# Side-chain edits in a minibinder against a phosphopantetheine-binding protein

The target is a phosphopantetheine-binding protein from Bacillota, or possibly one domain of it. Its largely helical site combines hydrophobic side chains with many acidic ones.

Target sequence: MKMQRETIRQKVQEIAGKLFINTEPLEGAPDNFVHTYRMTSIDVLEFLLAIESEYEFEFEDDCLNENTLTDLNLLLNLIEAALKKRIVL

Starting minibinder, 92 residues: SRAEAIAKRLAKLLERNVKLLAELEKKGKKKEAEPVAERLEFILENIIQFLSDPEIPEELKQQVISAVEKAMEDEDEREVLIRLLKKVLARQ

Co-folded model of the target and the binder:
Amino acid sequence: MKMQRETIRQKVQEIAGKLFINTEPLEGAPDNFVHTYRMTSIDVLEFLLAIESEYEFEFEDDCLNENTLTDLNLLLNLIEAALKKRIVL
Amino acid sequence: SRAEAIAKRLAKLLERNVKLLAELEKKGKKKEAEPVAERLEFILENIIQFLSDPEIPEELKQQVISAVEKAMEDEDEREVLIRLLKKVLARQ
Repeated sequence: MKMQRETIRQKVQEIAGKLFINTEPLEGAPDNFVHTYRMTSIDVLEFLLAIESEYEFEFEDDCLNENTLTDLNLLLNLIEAALKKRIVL
Repeated sequence: SRAEAIAKRLAKLLERNVKLLAELEKKGKKKEAEPVAERLEFILENIIQFLSDPEIPEELKQQVISAVEKAMEDEDEREVLIRLLKKVLARQ
């Protein structure tokens, strides 16, 4: 893979920590950002847009919801797919 | 800024998805319309929150308001917007 999945994972977690620096992270579901940061709908949008800015792509409209952020593997798959598509273009 | 990015994206999302939902409902495609309706509810929740935030500059709020006003000009889009907006506001 051109970009290592672990590097993306660490960056995404870093972005969340910076955006929600004033929110004490909840334990119990480490792969679920919505749970970890008690995210509202605006928080979901802000986080997804921050990821778009970091990697210079746009999520599909049907991905702009909390379900994209309740499963880290799903999120990483979407980011990896977007980066692969961008490189081919 | 972050607010500018949100305003631009909310306007774009509203415009695309209200048109899509109106089209799907007009064609009787209920199965395909359901996830688009849910997405539009999410968008409207964010629009309400954005417009209610006193820290957001008025010119950015106007960008989002203009997208809503444009959708309200079309009969089918207006019907969809009013119905879903009532649903979202009832949950507030």

The binder's first helix lies across the target's Leu45, Leu49 and Leu64 and reaches the acidic Glu46, Glu52, Glu58 and Asp61. Its second helix meets the target around Ser41, Ile42 and Asp62. All structures and binding effects described here are computational predictions, not experimental measurements. Each mutant is made from the current lead, the best design so far, and compared with it.

## N17H and Q49L

With N17H and Q49L, predicted binding is greatly reduced. In the starting binder, Asn17 on helix 1 hydrogen-bonds to target Asp61, while Gln49 on helix 2 only grazes target Thr40, Ser41 and Ile42. The mutant cannot be placed reliably on the target, so its contacts are unknown, and the starting design remains the current lead.

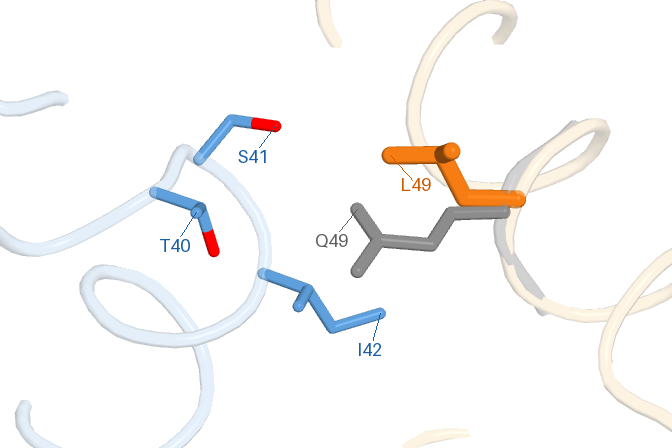
Q49L is shown near target Thr40, Ser41 and Ile42, with the old side chain gray, the new one orange and target residues blue. Only one of the repeated predictions is pictured each time, with dashes for its possible hydrogen bonds; some don't hold up in repeat predictions, and the text doesn't count them.

## I43T and K87I

The predicted effect of I43T with K87I is positive. Neither position, on helices 2 and 4 respectively, makes a persistent target contact before or after. Binder Asn46 does gain a hydrogen bond to target Ser41, which suggests an indirect adjustment of helix 2, though neither edit can be credited alone. Both are carried forward in the current lead.

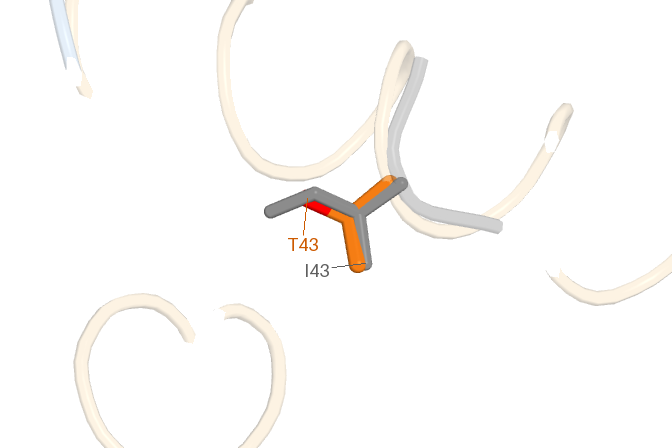
I43T is shown with no target residue near enough to draw.

## R39N and Q49L

Combining R39N with Q49L is predicted to be very harmful. Binder Arg39, on helix 2, lies against target Asp61 and forms a salt bridge with Asp62, whereas the shorter, neutral asparagine merely rests against Asp62. Binder Leu49 stays as peripheral as the glutamine. The lost charge pair is a plausible cause, but Q49L may contribute.

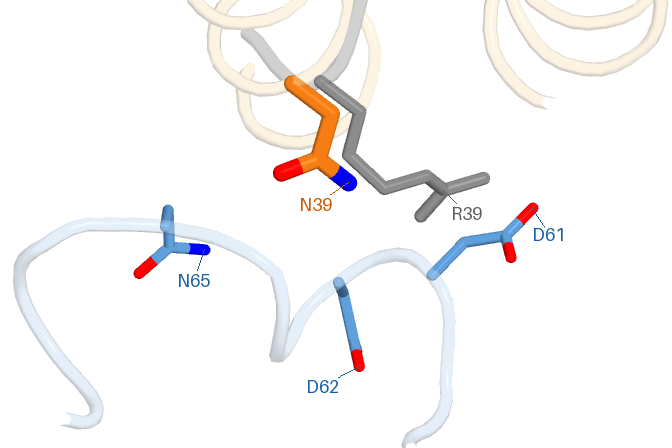
R39N is shown beside target Asp61, Asp62 and Asn65.

## L13A and R16D

L13A and R16D together have a strongly negative predicted effect. On helix 1 of the current lead, Leu13 sits against target Asp61 and Leu64, and Arg16 forms a salt bridge with that same aspartate. No dependable complex emerges for the mutant. Alanine presumably leaves a gap, while aspartate would set one negative charge against another.

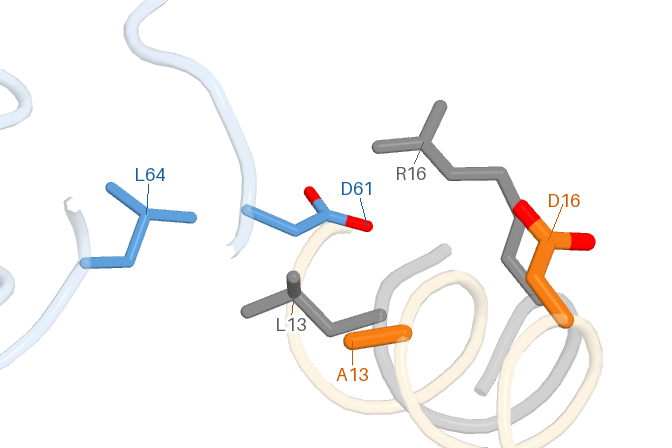
L13A and R16D are shown with target Asp61 and Leu64.

## R16K and N46H

Predicted binding falls sharply with R16K and N46H. Before the edits, binder Arg16 pairs with target Asp61, and binder Asn46 fits against target Ser41 and Ile42, hydrogen-bonding to the serine and the isoleucine backbone. The mutant's placement is uncertain. Lysine preserves the charge, so its shorter reach or histidine's bulk may be responsible.

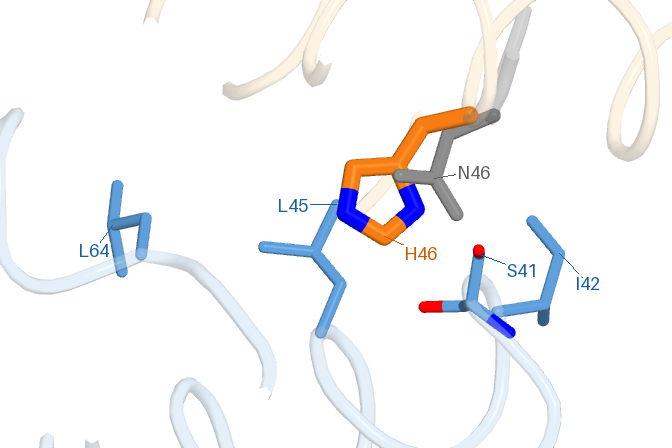
N46H is shown among target Ser41, Ile42, Leu45 and Leu64.

## K12M and R16D

The mutant carrying K12M and R16D has much reduced predicted binding. Binder Lys12 and Arg16, a turn apart on helix 1, form salt bridges with target Glu58 and Asp61 respectively. Neither methionine nor aspartate can pair with these acids in that way, which may explain why no convincing bound arrangement is found.

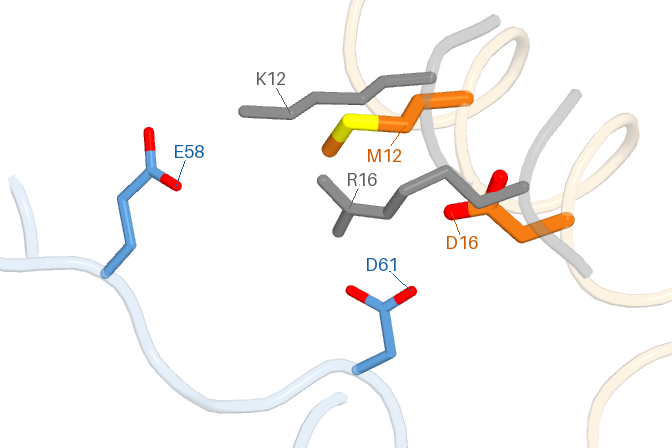
K12M and R16D are shown with target Glu58 and Asp61.

## R9Y and R16Y

Introducing R9Y and R16Y is predicted to be highly harmful. Binder Arg9, on helix 1, lies along target Leu49 and Leu64, forms a salt bridge with Glu52 and hydrogen-bonds to the Phe59 backbone. Tyrosines lack the charge that it and binder Arg16 offer to the acidic surface. That loss probably matters, although the mutant yields no trustworthy complex to inspect.

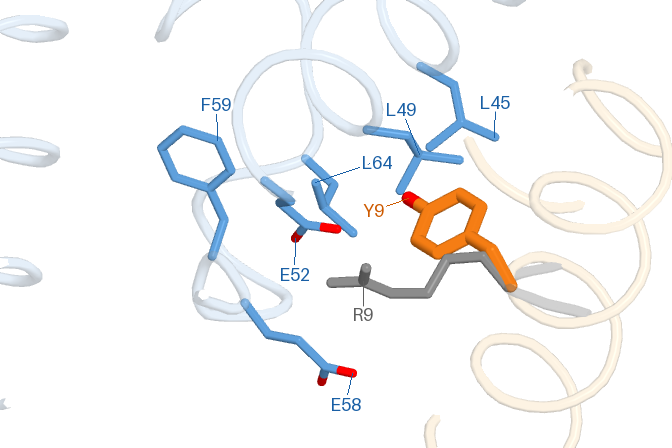
R9Y is overlaid on the earlier design's pose, near target Leu49, Glu52 and Phe59.

## R9V and R16Y

For R9V with R16Y, the predicted effect is strongly negative. The binding geometry is again unresolved. Valine is hydrophobic but seems too short to replace binder Arg9 against the target leucines, and neither new residue can maintain the salt bridges to target Glu52 and Asp61.

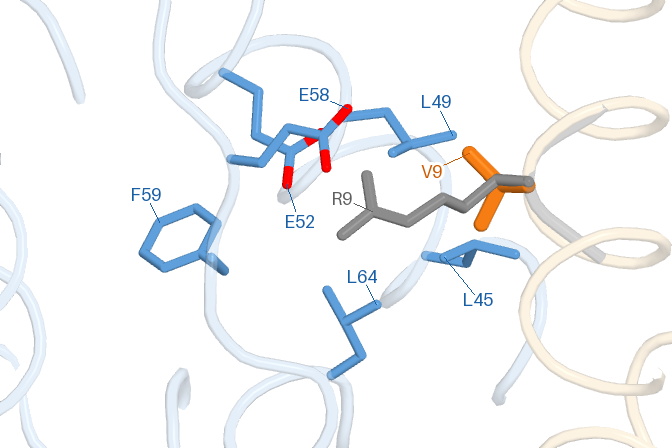
R9V is superimposed on the earlier design's pose, beside target Leu49, Glu52 and Leu64.

## R9K and Q49R

R9K with Q49R reduces predicted binding. Binder Lys9 retains the contact with target Leu49 and the salt bridge to Glu52, but loses Leu64 and the Phe59 backbone. Binder Arg49 gains a hydrogen bond to target Ser41. The decline is milder than in the preceding mutants at position 9, suggesting that charge supplies part of arginine's value and its longer, branched head the rest.

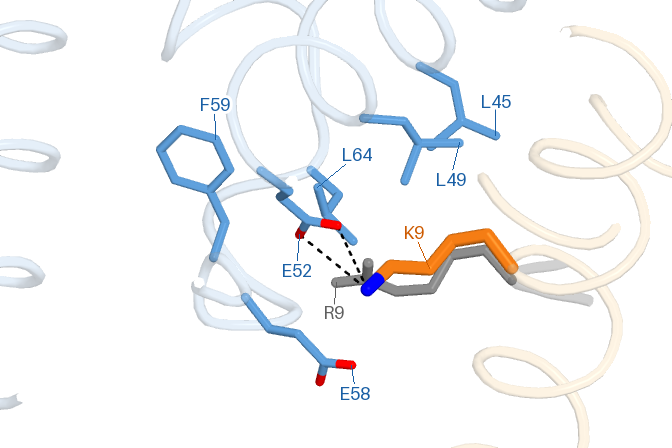
R9K is shown with target Leu49, Glu52, Phe59 and Leu64.

## R16K and N46K

Pairing R16K with N46K is predicted to be very harmful. Binder Lys16 keeps the salt bridge to target Asp61. Binder Lys46 still touches target Ser41, but trades Ile42 and the asparagine's hydrogen bonds for contact with Leu45 and a bond to the Leu64 backbone. A long side chain may fit poorly here, though a cost from R16K cannot be excluded.

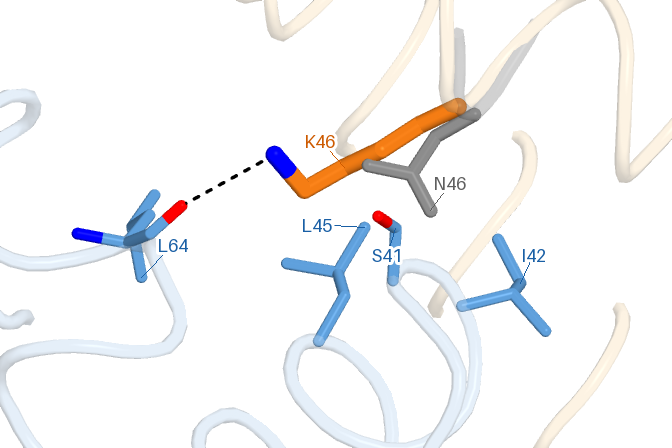
N46K is shown with target Ser41, Ile42, Leu45 and Leu64.

## L10W and R16L

With L10W and R16L, predicted binding is severely reduced. In the current lead, Leu10 on helix 1 makes a hydrophobic contact with target Leu45. The mutant has no well-defined position on the target, but tryptophan might crowd this spot, and leucine cannot reproduce the salt bridge from binder Arg16 to target Asp61.

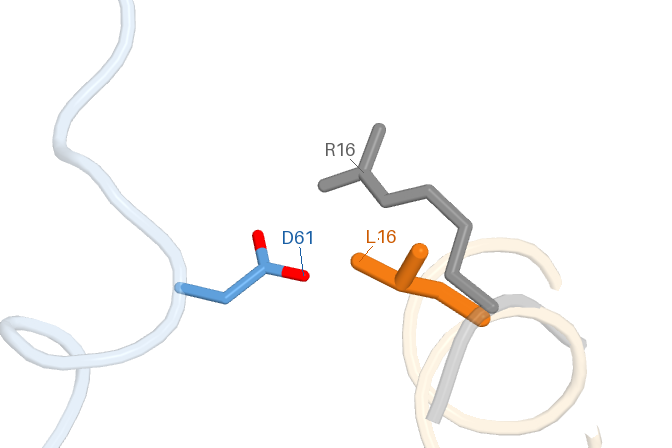
R16L is laid over the earlier design's pose, next to target Asp61.

## R9M and L10P

The predicted effect of R9M and L10P is heavily negative. New contacts cannot be assigned with confidence. Methionine lacks the polar head with which binder Arg9 engages target Glu52 and Phe59, and proline probably distorts helix 1 just where binder Leu10 meets target Leu45.

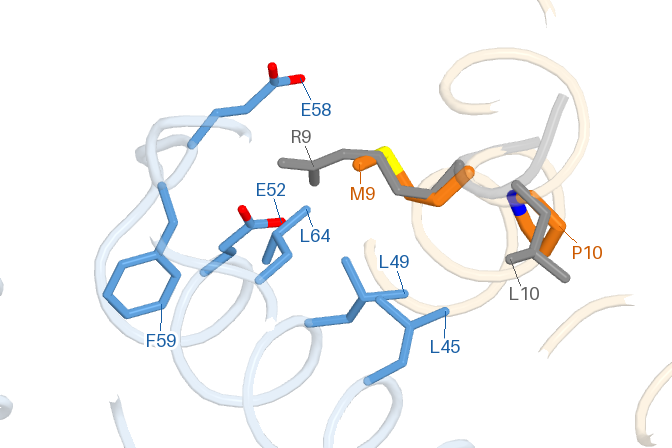
R9M and L10P are overlaid on the earlier design's pose, near target Leu45, Leu49 and Glu52.

## R9A and R39H

R9A together with R39H greatly lowers predicted binding. The original arginines link helix 1 to target Glu52 and helix 2 to target Asp62. Alanine is tiny and histidine mostly uncharged at neutral pH, so each helix likely loses an anchor, consistent with the absence of a reliable modelled complex.

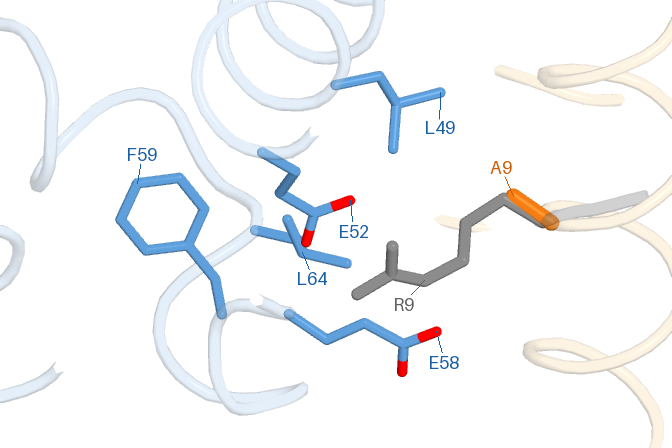
R9A is placed on the earlier design's pose, with target Leu49, Glu52 and Phe59.

## A5T and L13I

The combination of A5T and L13I is predicted to be harmful. Binder Thr5, like the alanine, only brushes target Leu49, and binder Ile13 keeps the leucine's contacts with target Asp61 and Leu64. The contacts therefore do not explain the result. Both new residues are β-branched, which may make helix 1 less stable.

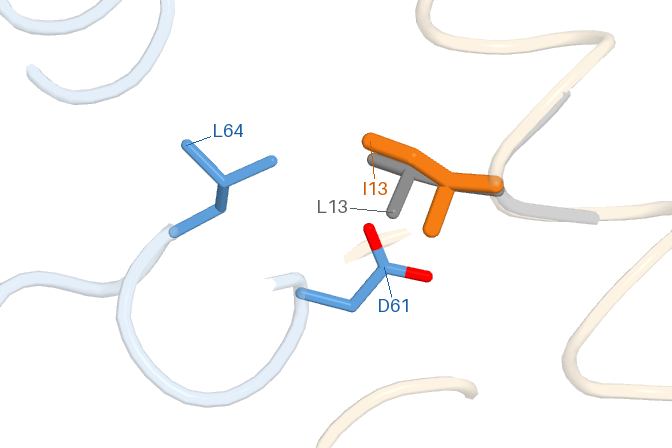
L13I is shown against target Asp61 and Leu64.

## E45D and N46V

With E45D and N46V, predicted binding is greatly improved. On helix 2, Glu45 scarcely reaches target Ser41, whereas the shorter aspartate hydrogen-bonds to it. Binder Val46 gives up the asparagine's hydrogen bonds but stays against target Ser41 and Ile42. Elsewhere, binder Phe42 gains contact with target Val44 and Leu45, and binder Gln49 a hydrogen bond to target Thr40.

A compact, nonpolar valine may suit target Ile42 and let the helix settle while its neighbours satisfy the target's hydroxyl groups. The edits' separate contributions are unknown, and both join I43T and K87I in the current lead.

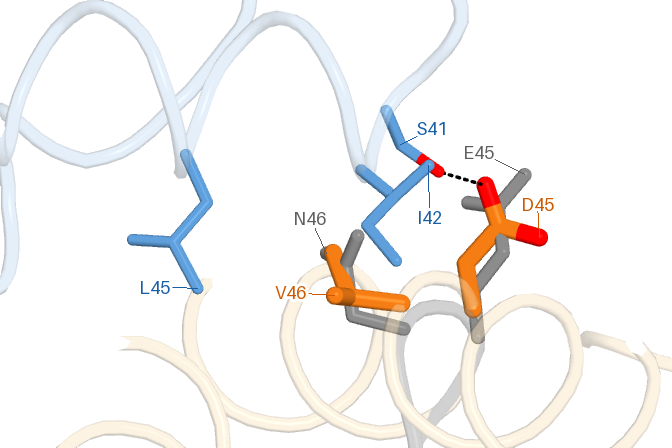
E45D and N46V are shown with target Ser41, Ile42 and Leu45.

## L10F and L13Y

L10F and L13Y have a large negative predicted effect. The rings keep the leucines' target partners, and binder Arg9 and Val46 even gain contacts with target Asp61 and Leu45 respectively. However, binder Asp45 and Gln49 lose their hydrogen bonds to target Ser41, and Gln49 also its bond to Thr40. Extra bulk on helix 1 may shift helix 2 out of position.

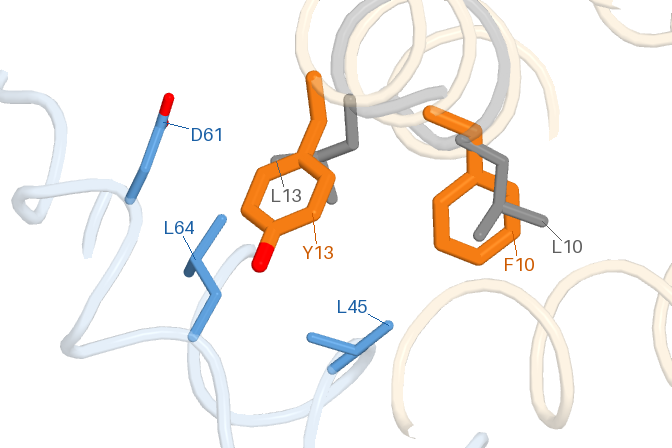
L10F and L13Y are shown beside target Leu45, Asp61 and Leu64.

## A5Y and K12Y

Making A5Y and K12Y is predicted to be very harmful. Binder Tyr5 turns a glancing contact with target Leu49 into real packing and hydrogen-bonds to Glu52. Binder Tyr12, however, has no lasting target contact, whereas the lysine pairs with target Glu58. Losing that salt bridge may outweigh the added contacts.

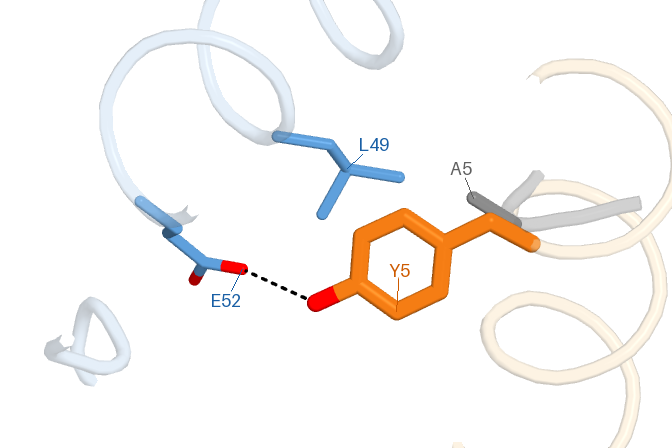
A5Y is shown with target Leu49 and Glu52.

## R2K and K12R

Predicted binding is essentially unchanged by R2K and K12R. At the start of helix 1, Lys2 still touches target Leu19 but loses the arginine's packing and salt bridge with Glu46. Binder Arg12 preserves the bridge to target Glu58. These charge-conserving swaps appear tolerated, unless their effects cancel, and they are not carried forward.

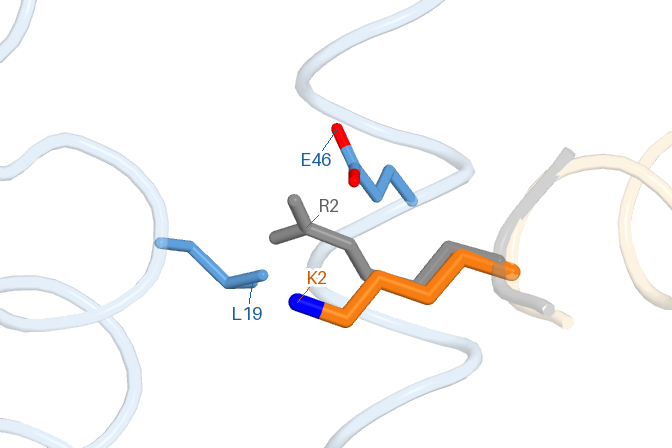
R2K is shown near target Leu19 and Glu46.

## The design with I43T, E45D, N46V and K87I

The best design overall carries I43T, E45D, N46V and K87I. Its predicted binding is greatly improved over the start, and its interface is modelled with confidence.

Final sequence: SRAEAIAKRLAKLLERNVKLLAELEKKGKKKEAEPVAERLEFTLDVIIQFLSDPEIPEELKQQVISAVEKAMEDEDEREVLIRLLKIVLARQ

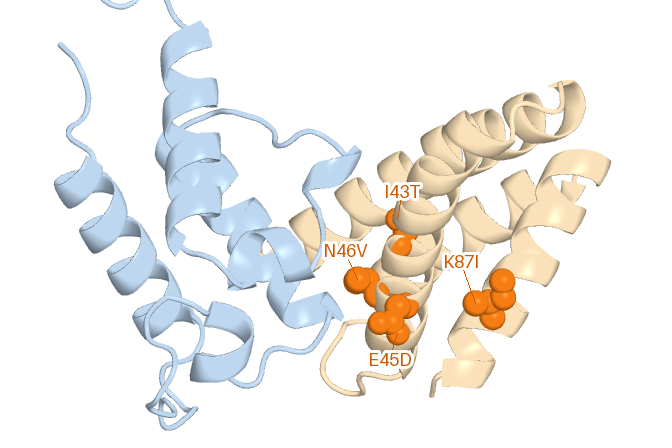
The final complex is shown with the target pale blue, the binder pale orange and the side chains that differ from the start as orange spheres.

The predictions favor a binder that meets this target's acids with positive charges: Arg9 at Glu52, a basic residue at position 12 for Glu58, Arg16 at Asp61 and Arg39 at Asp62. They also favor binder Leu10, Leu13 and Phe42 over the hydrophobic patch around target Leu45 and Leu64. On helix 2, the preferred arrangement is a compact Val46 against target Ile42, flanked by binder Asp45 and Gln49, which supply hydrogen bonds around target Thr40 and Ser41.

The predictions disfavor neutralizing or reversing those charges, replacing the leucines with aromatic rings, putting proline in helix 1, enlarging position 46 to histidine or lysine, and placing leucine at position 49. Because the edits all come in pairs, these single-position preferences remain inferences.